Engineer: The target is the GST C-terminal domain of SMU_1296, an uncharacterized GST-like protein from Streptococcus mutans serotype c: DWAQRTEVLNWLFWQMGAAPFVGGGFGHFFSYAPEKLEYPINRFTMETKRQLDLLNKELANKPYIAGEDYTIADIAIWSWYGRLAQDALYEGAYKFLALGTYQHLLDWTERIAQRPAVKRALEVDYKAIK

The starting antibody Fv has heavy (HC) and light (LC) chains, each numbered sequentially: VH: QVQLQESGPGLVKPSETLSLTCTVSGFKISHDLLHWVRQAPGKGLEWLGVIFLGSELYYNTPFTSRLTISVDTSKNQFSLKLSSVTAADTAVYYCARDDGIGIDHWGQGTLVTVSS VL: EIVLTQSPDFQSVTPKEKVTITCRASQSVKSKVHWYQQKPDQSPKLLIKHANELLSGIPSRFSGSGSGTDFTLTINSLEAEDAATYYCQQDYQIPETFGQGTKLEIK

The two are predicted to dock like this:
Amino acid sequence: DWAQRTEVLNWLFWQMGAAPFVGGGFGHFFSYAPEKLEYPINRFTMETKRQLDLLNKELANKPYIAGEDYTIADIAIWSWYGRLAQDALYEGAYKFLALGTYQHLLDWTERIAQRPAVKRALEVDYKAIK
Amino acid sequence: QVQLQESGPGLVKPSETLSLTCTVSGFKISHDLLHWVRQAPGKGLEWLGVIFLGSELYYNTPFTSRLTISVDTSKNQFSLKLSSVTAADTAVYYCARDDGIGIDHWGQGTLVTVSS
Amino acid sequence: EIVLTQSPDFQSVTPKEKVTITCRASQSVKSKVHWYQQKPDQSPKLLIKHANELLSGIPSRFSGSGSGTDFTLTINSLEAEDAATYYCQQDYQIPETFGQGTKLEIK
């Protein structure tokens, strides 16, 4: 379906443009920069929260980001925003970003986390780190 | 060393505004999460709200229309205002710091009594 | 909103004995439960973060366990100074919530 393919591609392109502000921006200044710099942290926090709010609002009435079906858009977005919502990327970030206010995002995150392939990937990653 | 100290009037009349200030030392407010928590006499802890660095304020649901939290970073202080108080608002009020993982430092608390 | 229900509300205990306090969440909070001790006329004091991570300076007789909806705080050999009220708290979702408290007294 052309309309469905367009929706999936739109979200995929959204994440390709948005995720660098989470990893290269927020994550860098919050967790890895040698000095805590207030302005960059605040700037990238604001952008990250704008993205979280957008995702949360979109997920209020659909089980997956592009609609009723699990798609490559969910896979791509979950790798950053799902892991962020699991408090799995940056120590202290879950609370700092108020992830607990994004109920629909949290529900979507758990829905995907329970998929067998995702469970297997998380178990391998967890054991290898430890 | 991290310290928090609540200050403000201990007695407030019904329907007026309860106003408290928390003075912070040992850290710069701009990097931590700051909470207000209260405890009615003989009762448990009740979370009122939190301010997140450079971002948003979140209030517990019953307080969204009456509670204002504000920050003055130049004085290293943050404040609580609770409007239209009743006797049910009588409590010890705590300010507290959260390092992003847990509420690890608490002020000593200040009792506010709402009485006519 | 996530409700935390502690059990028991009150317990009178003998020194040197093991004490267990439970906290049950109305829905999963993963491991985002923290335990506080509050002695009479004092501020709460954080004991355990993330269900089982004991803070520096807290006696090793305190421990925590659990995940999801069921959590426990254990004091393995109660001392007189442990007489206090204990609270669990979740910060998985806003609003953050506390349990109603468990008061421990020494016989």

Analyst: Every structure and binding outcome discussed here is a computational prediction, and none comes from an assay.

Engineer: The first mutant combines HC Gly102 to Ile and LC Asp91 to Pro. The glycine has no stable target contact, while the aspartate forms a salt bridge with target Lys95. Does it bind more tightly or more loosely?

Analyst: More loosely, by prediction, so the starting design remains our template, the best so far. The isoleucine finds no steady partner, and the proline touches target Lys95 without pairing with its charge. That loss probably outweighs new contacts elsewhere with target Glu38 and Gly92, though the two mutations are not separated.

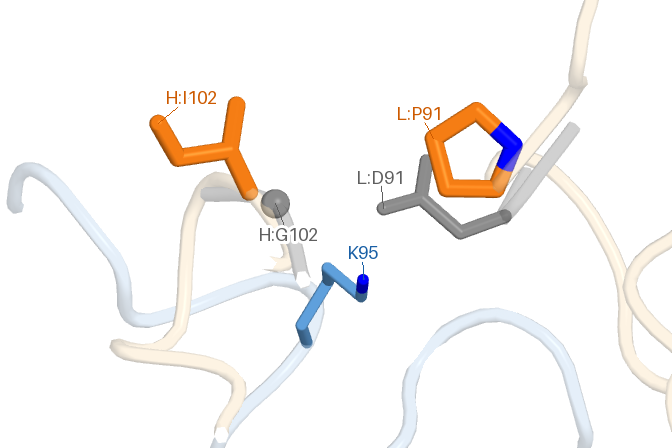
LC Asp91 to Pro and HC Gly102 to Ile, with old side chains in gray, new ones in orange and target Lys95 in blue. The close-ups each come from a single predicted structure, whose polar contacts are dashed; only those that persist from model to model count as bonds in the text.

Engineer: Next come HC His31 to Phe and LC Ile94 to Val. The histidine lies against target Lys36 and Glu38. The isoleucine touches target Thr101 and shares a backbone hydrogen bond with target Gly100. Is this a weaker or stronger partner?

Analyst: Stronger, the predictions say, and it becomes the template. Both positions keep their contacts, while HC Phe31 adds target Ile41 and LC Val94 settles against target Gly100. Better nonpolar packing may be the reason, but neither mutation can take sole credit.

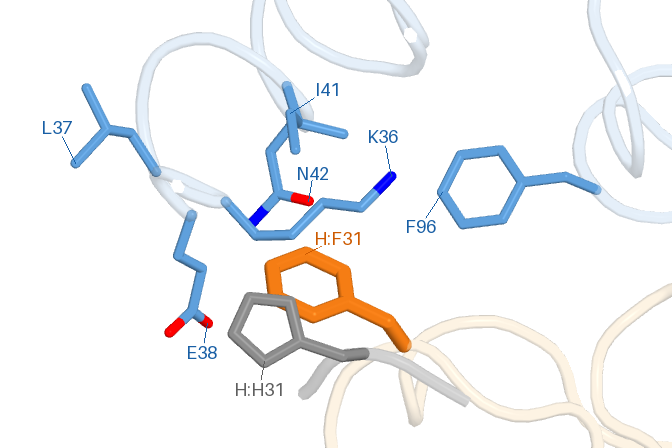
HC His31 to Phe, with target Lys36, Glu38 and Ile41.

Engineer: HC Phe52 rests on target Phe96 and Ala98, and LC Asp91 pairs with target Lys95. Would HC Phe52 to Tyr with LC Asp91 to Gly lose grip?

Analyst: Yes, its grip is expected to loosen. The tyrosine keeps the ring's contacts and adds target Lys95, but the glycine only grazes target Tyr94 and Lys95. The missing salt bridge is again the likelier cause.

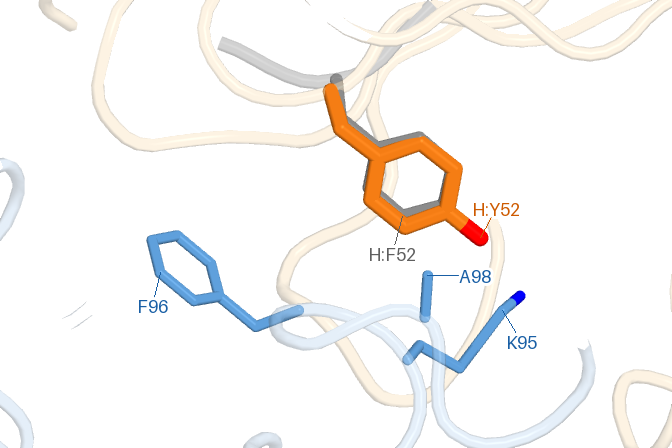
HC Phe52 to Tyr, with target Lys95, Phe96 and Ala98.

Engineer: LC Lys30 forms a salt bridge with target Glu110. What is the verdict on LC Lys30 to Arg?

Analyst: Favourable; predicted binding goes up, and the template takes the arginine. It keeps the bridge, lies against target Gln86 and Glu110, and hydrogen-bonds to the backbone of target Ala85 and Gln86. Its broad guanidinium group seems to suit this polar patch better than lysine's amine.

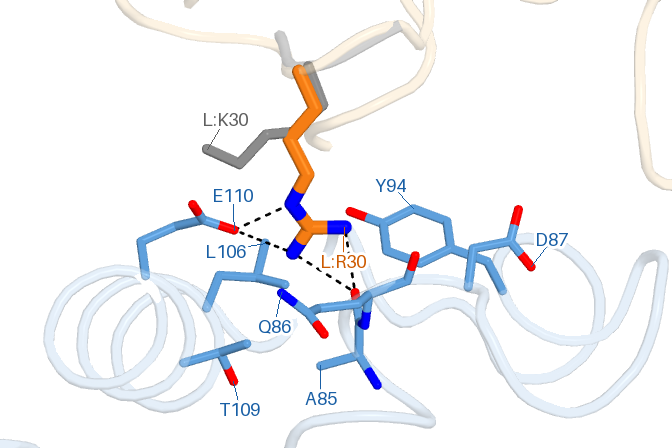
LC Lys30 to Arg, with target Ala85, Gln86 and Glu110.

Engineer: LC Tyr92 leans on target Leu106, and its backbone hydrogen-bonds to target Tyr94. Does LC Tyr92 to Val bind more tightly or more loosely than the template?

Analyst: Far more loosely, as modelled. Valine keeps the backbone bond but loses target Leu106, and LC Arg30 loses its salt bridge to target Glu110 along with its packing. The large ring probably both covers the leucine and helps position the arginine.

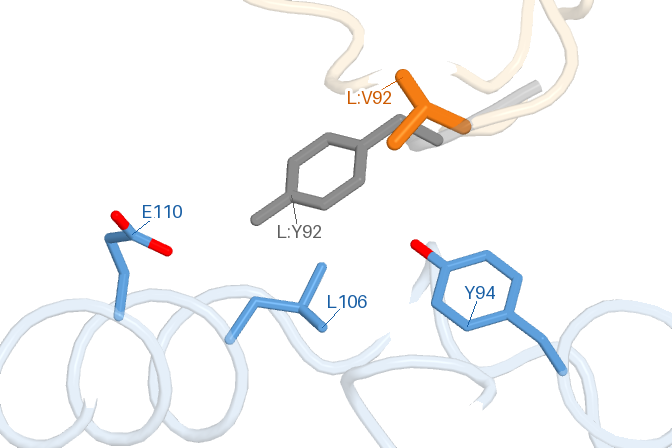
LC Tyr92 to Val, with target Tyr94, Leu106 and Glu110.

Engineer: HC Ser30 just brushes target Glu38, and HC Leu53 touches target Phe96. Do HC Ser30 to Val and HC Leu53 to Phe make a weaker or stronger partner?

Analyst: Apparently neither, going by the prediction, so the template stays. The valine rests on target Glu38, and the phenylalanine spreads across target Ile41, Asn42, Thr45 and Phe96. However, HC Glu56 no longer lies against target Lys49, nor HC Tyr58 against target Ala98, so gains and losses may cancel.

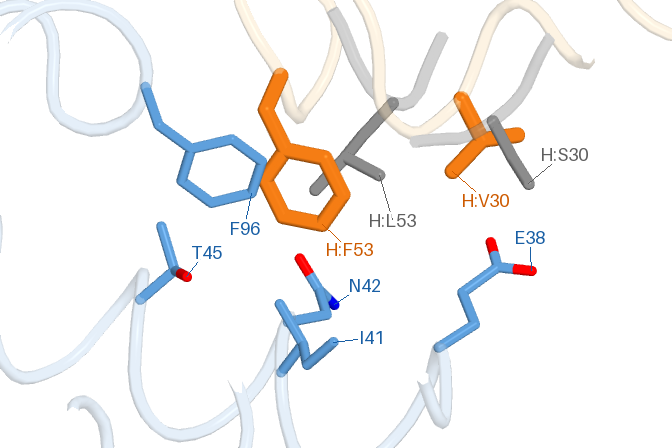
HC Leu53 to Phe and HC Ser30 to Val, with target Glu38, Ile41, Asn42, Thr45 and Phe96.

Engineer: Take HC His35 to Tyr with HC Phe52 to Trp. The histidine hardly reaches target Lys95, and the phenylalanine sits on target Phe96. Would this mutant lose grip?

Analyst: No, its computed grip stays about the same. The tyrosine hydrogen-bonds to target Lys95. The tryptophan bonds to the backbone of target Phe96 and covers that residue and target Ala98. The new bonds may only repay the cost of displacing water.

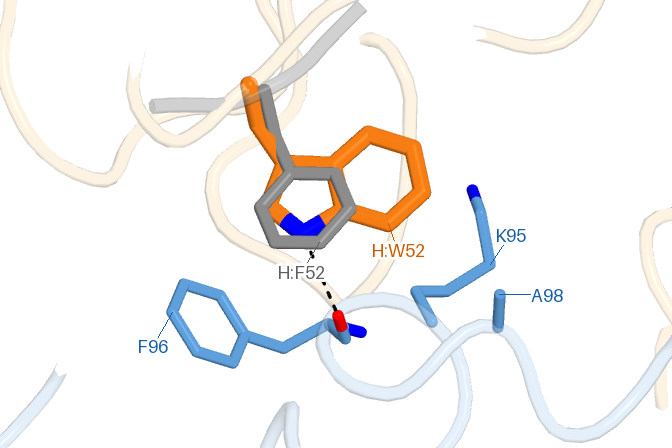
HC Phe52 to Trp, with target Lys95, Phe96 and Ala98.

Engineer: HC Tyr58 contacts target Ala98 and Thr101, while LC Tyr92 meets target Tyr94 and Leu106. What verdict would you give HC Tyr58 to Ile with LC Tyr92 to Asn?

Analyst: Very unfavourable; predicted binding falls sharply. The isoleucine retains only target Thr101, and the asparagine only the backbone bond to target Tyr94. LC Arg30 again loses target Glu110. The resemblance to LC Tyr92 to Val points to that position, although the HC mutation may contribute.

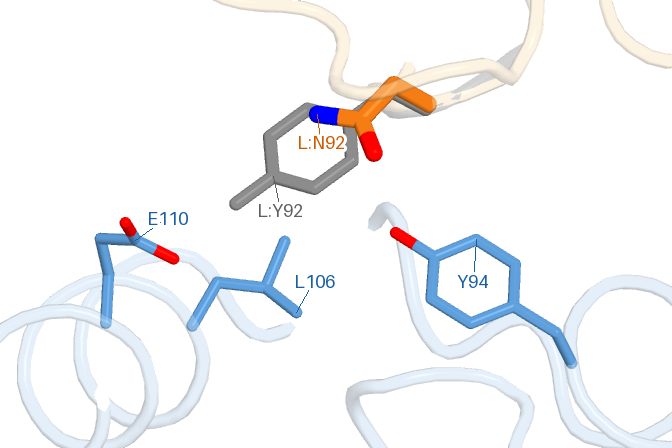
LC Tyr92 to Asn, with target Tyr94, Leu106 and Glu110.

Engineer: HC Gly54 has no lasting contact with the target. Is binding tighter or looser with HC Gly54 to Asn?

Analyst: Neither; it is predicted to bind about as well as the template. The asparagine skims target Asn42 and Lys49, probably too lightly to matter.

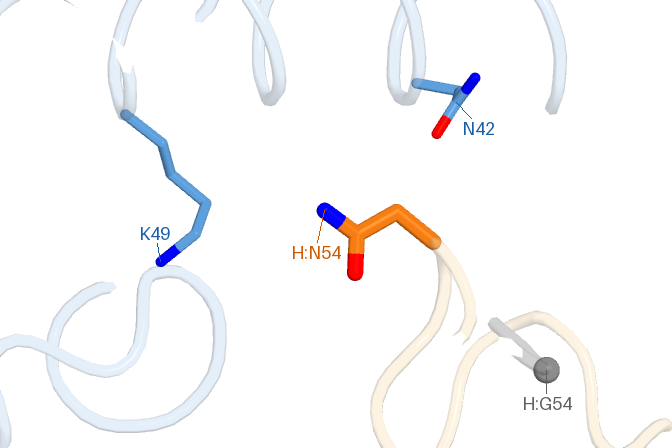
HC Gly54 to Asn, with the old binder laid onto the new pose beside target Asn42 and Lys49.

Engineer: HC Phe52 to Gln removes the ring that lies on target Phe96. Is that mutant a weaker or stronger partner?

Analyst: Neither, it appears from the modelling. Glutamine still rests on target Phe96 and adds a hydrogen bond to its backbone. That may make up for the ring, so the position seems not to need an aromatic residue.

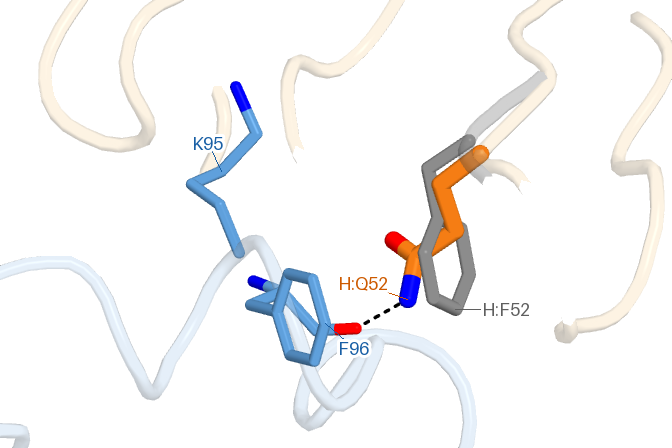
HC Phe52 to Gln, with target Lys95 and Phe96.

Engineer: LC Tyr92 to His puts a smaller ring where tyrosine meets target Tyr94 and Leu106. Would it lose grip?

Analyst: Yes, the predicted grip loosens. Histidine keeps the backbone bond and adds another hydrogen bond to target Tyr94, while HC Phe52 and HC Asp98 gain packing against target Lys95. But the contact with target Leu106 disappears, and LC Arg30 loses its bond to target Ala85 and its packing against target Glu110. Histidine is probably too small and polar to stand in fully for tyrosine.

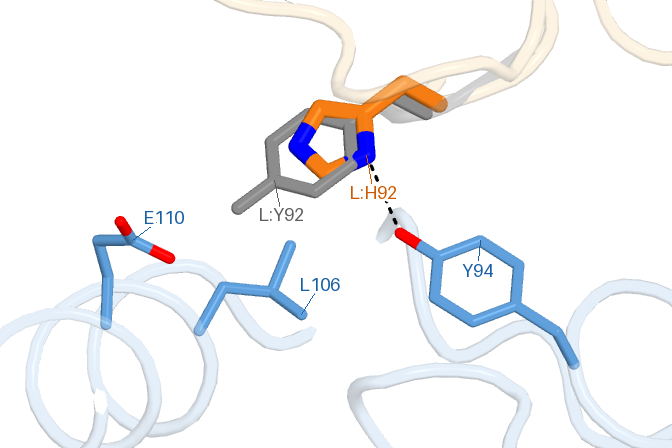
LC Tyr92 to His, with target Tyr94, Leu106 and Glu110.

Engineer: LC Gln93 hydrogen-bonds to target Gln103. How do you judge LC Gln93 to Ser?

Analyst: Neutral; computed binding is flat, and the template keeps glutamine. Serine loses the bond and makes only glancing contact with target Gly100 and Gln103, which suggests that the bond contributes little.

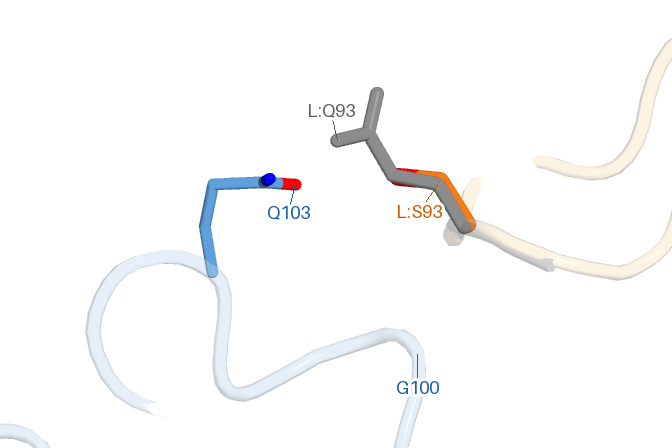
LC Gln93 to Ser, with target Gly100 and Gln103.

Engineer: Consider HC Gly100 to Leu with LC Lys32 to Arg. The glycine scarcely meets target Gly92 and Lys95. The lysine lies against target Asp87 and Tyr94, forming a salt bridge with the former. Does this mutant bind more tightly or more loosely?

Analyst: More tightly, by prediction, and both mutations join the template. HC Leu100 nestles against target Phe30, Gly92, Lys95 and Phe96, while LC Arg32 keeps the bridge and the contact with target Tyr94. Filling a largely nonpolar space is the plausible gain, though the arginine's share is not isolated.

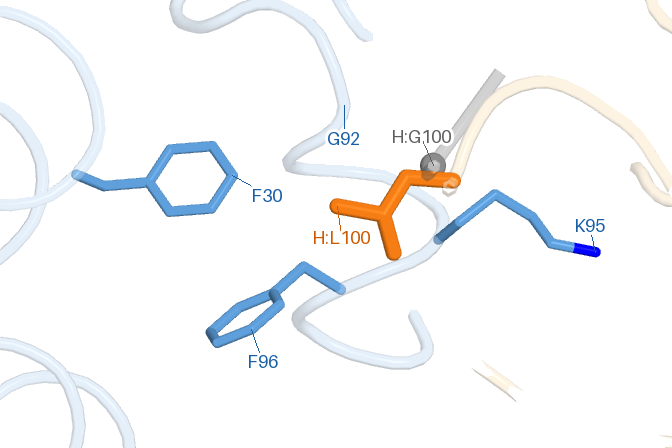
HC Gly100 to Leu, with target Phe30, Gly92, Lys95 and Phe96.

Engineer: LC Asp91 still pairs with target Lys95, and LC Tyr92 still meets target Tyr94 and Leu106. Do LC Asp91 to Arg and LC Tyr92 to Thr give a weaker or stronger partner?

Analyst: Much weaker, the predictions indicate. Arginine touches target Lys95 but replaces the salt bridge with a like charge nearby. Threonine keeps the backbone bond and loses target Leu106. Repulsion and the missing ring probably both hurt.

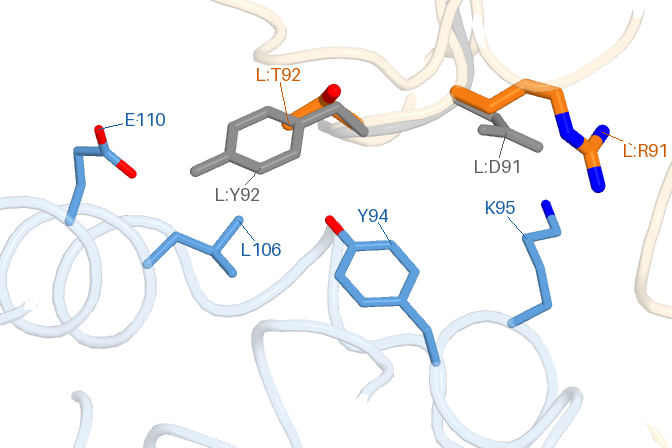
LC Tyr92 to Thr and LC Asp91 to Arg, with target Tyr94, Lys95, Leu106 and Glu110.

Engineer: LC Arg30 engages target Ala85, Gln86 and Glu110, and LC Gln93 touches and hydrogen-bonds to target Gln103. Would LC Arg30 to Gln with LC Gln93 to Ser lose grip?

Analyst: No, its modelled grip is about the same, and the template is unchanged. The new glutamine hydrogen-bonds to target Glu110, and the serine to target Gln103. A neutral polar link to the glutamate may suffice, but the contacts do not explain why giving up arginine's network costs so little.

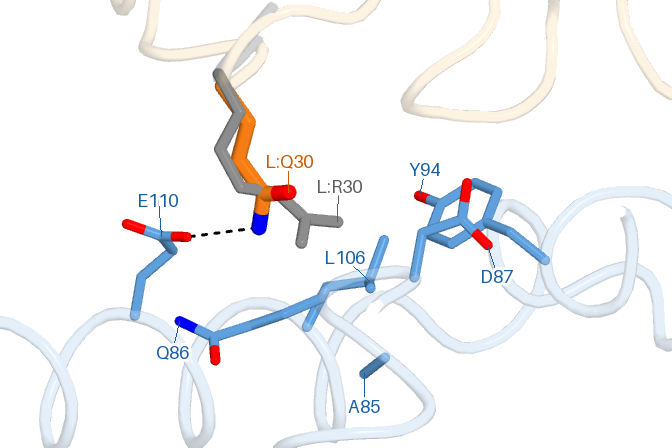
LC Arg30 to Gln, with target Ala85, Gln86 and Glu110.

Engineer: HC Leu100 sits among target Phe30, Gly92, Lys95 and Phe96, and LC Val94 contacts target Gly100 and Thr101. What is the verdict on HC Leu100 to Glu with LC Val94 to Leu?

Analyst: Unfavourable; predicted binding goes down. The glutamate loses target Phe30 and Lys95. LC Leu94 keeps the backbone bond to target Gly100, but its packing is limited to target Thr101. HC Leu33 gains contact with target Phe96, and HC Asp98 with target Lys95. A charge beside aromatic rings may be the larger cost, though either mutation could be responsible.

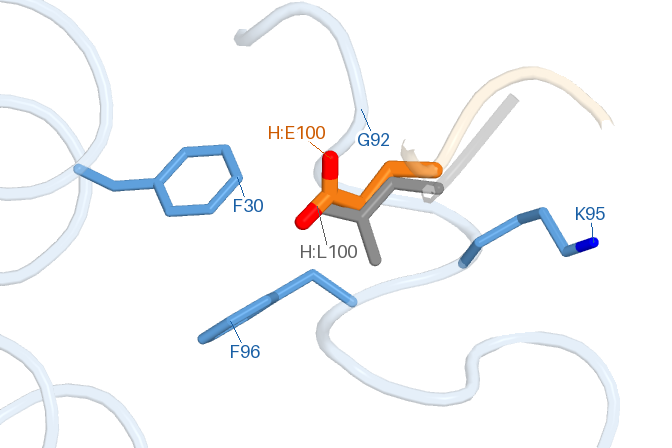
HC Leu100 to Glu, with target Phe30, Gly92, Lys95 and Phe96.

Engineer: HC Leu33 rests on target Lys95, while LC Arg30 bonds to target Ala85, Gln86 and Glu110. Is binding tighter or looser with HC Leu33 to Tyr and LC Arg30 to Leu?

Analyst: Looser, as computed. The tyrosine adds a hydrogen bond to the backbone of target Lys95, but LC Leu30 merely touches target Gln86. Other contacts shift both ways, with HC Leu53 losing target Phe96 and HC Leu100 losing target Phe30. The lost polar bonds, crowding by the tyrosine, or both could explain it.

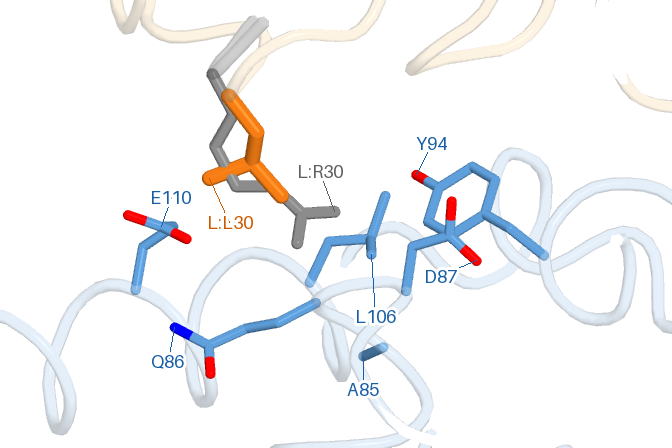
LC Arg30 to Leu, with target Ala85, Gln86 and Glu110.

Engineer: Which design comes out best overall?

Analyst: The template carrying HC His31 to Phe, HC Gly100 to Leu, LC Lys30 to Arg, LC Lys32 to Arg and LC Ile94 to Val. It is predicted to bind far better than the starting design: VH: QVQLQESGPGLVKPSETLSLTCTVSGFKISFDLLHWVRQAPGKGLEWLGVIFLGSELYYNTPFTSRLTISVDTSKNQFSLKLSSVTAADTAVYYCARDDLIGIDHWGQGTLVTVSS VL: EIVLTQSPDFQSVTPKEKVTITCRASQSVRSRVHWYQQKPDQSPKLLIKHANELLSGIPSRFSGSGSGTDFTLTINSLEAEDAATYYCQQDYQVPETFGQGTKLEIK

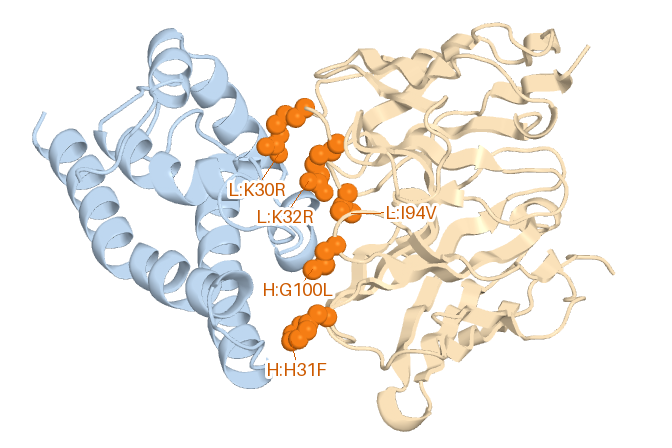
The whole final complex, with the target in pale blue, the binder in pale orange and side chains that differ from the start as orange spheres.

Engineer: What does this target want from a binder?

Analyst: The predictions favour acidic side chains around target Lys95, supplied by LC Asp91, LC Glu96 and HC Asp98. They favour a large aromatic residue, LC Tyr92, against target Leu106. LC position 30 suits a long polar side chain that reaches target Glu110, with arginine preferred over lysine, and LC Arg32 pairs with target Asp87.

Nonpolar packing also appears useful: HC Leu100 against target Phe30 and Phe96, HC Phe31 against target Ile41, and compact LC Val94 against target Gly100 and Thr101. Each of these arrives with a second mutation, so its own contribution is uncertain.

HC position 52 and LC position 93 tolerate some variety, and extra contacts alone do not guarantee better predicted binding. The predictions argue most clearly against shrinking LC Tyr92. Paired mutations also caution against removing or reversing the charge of LC Asp91, putting an acid at HC position 100, or making LC position 30 nonpolar.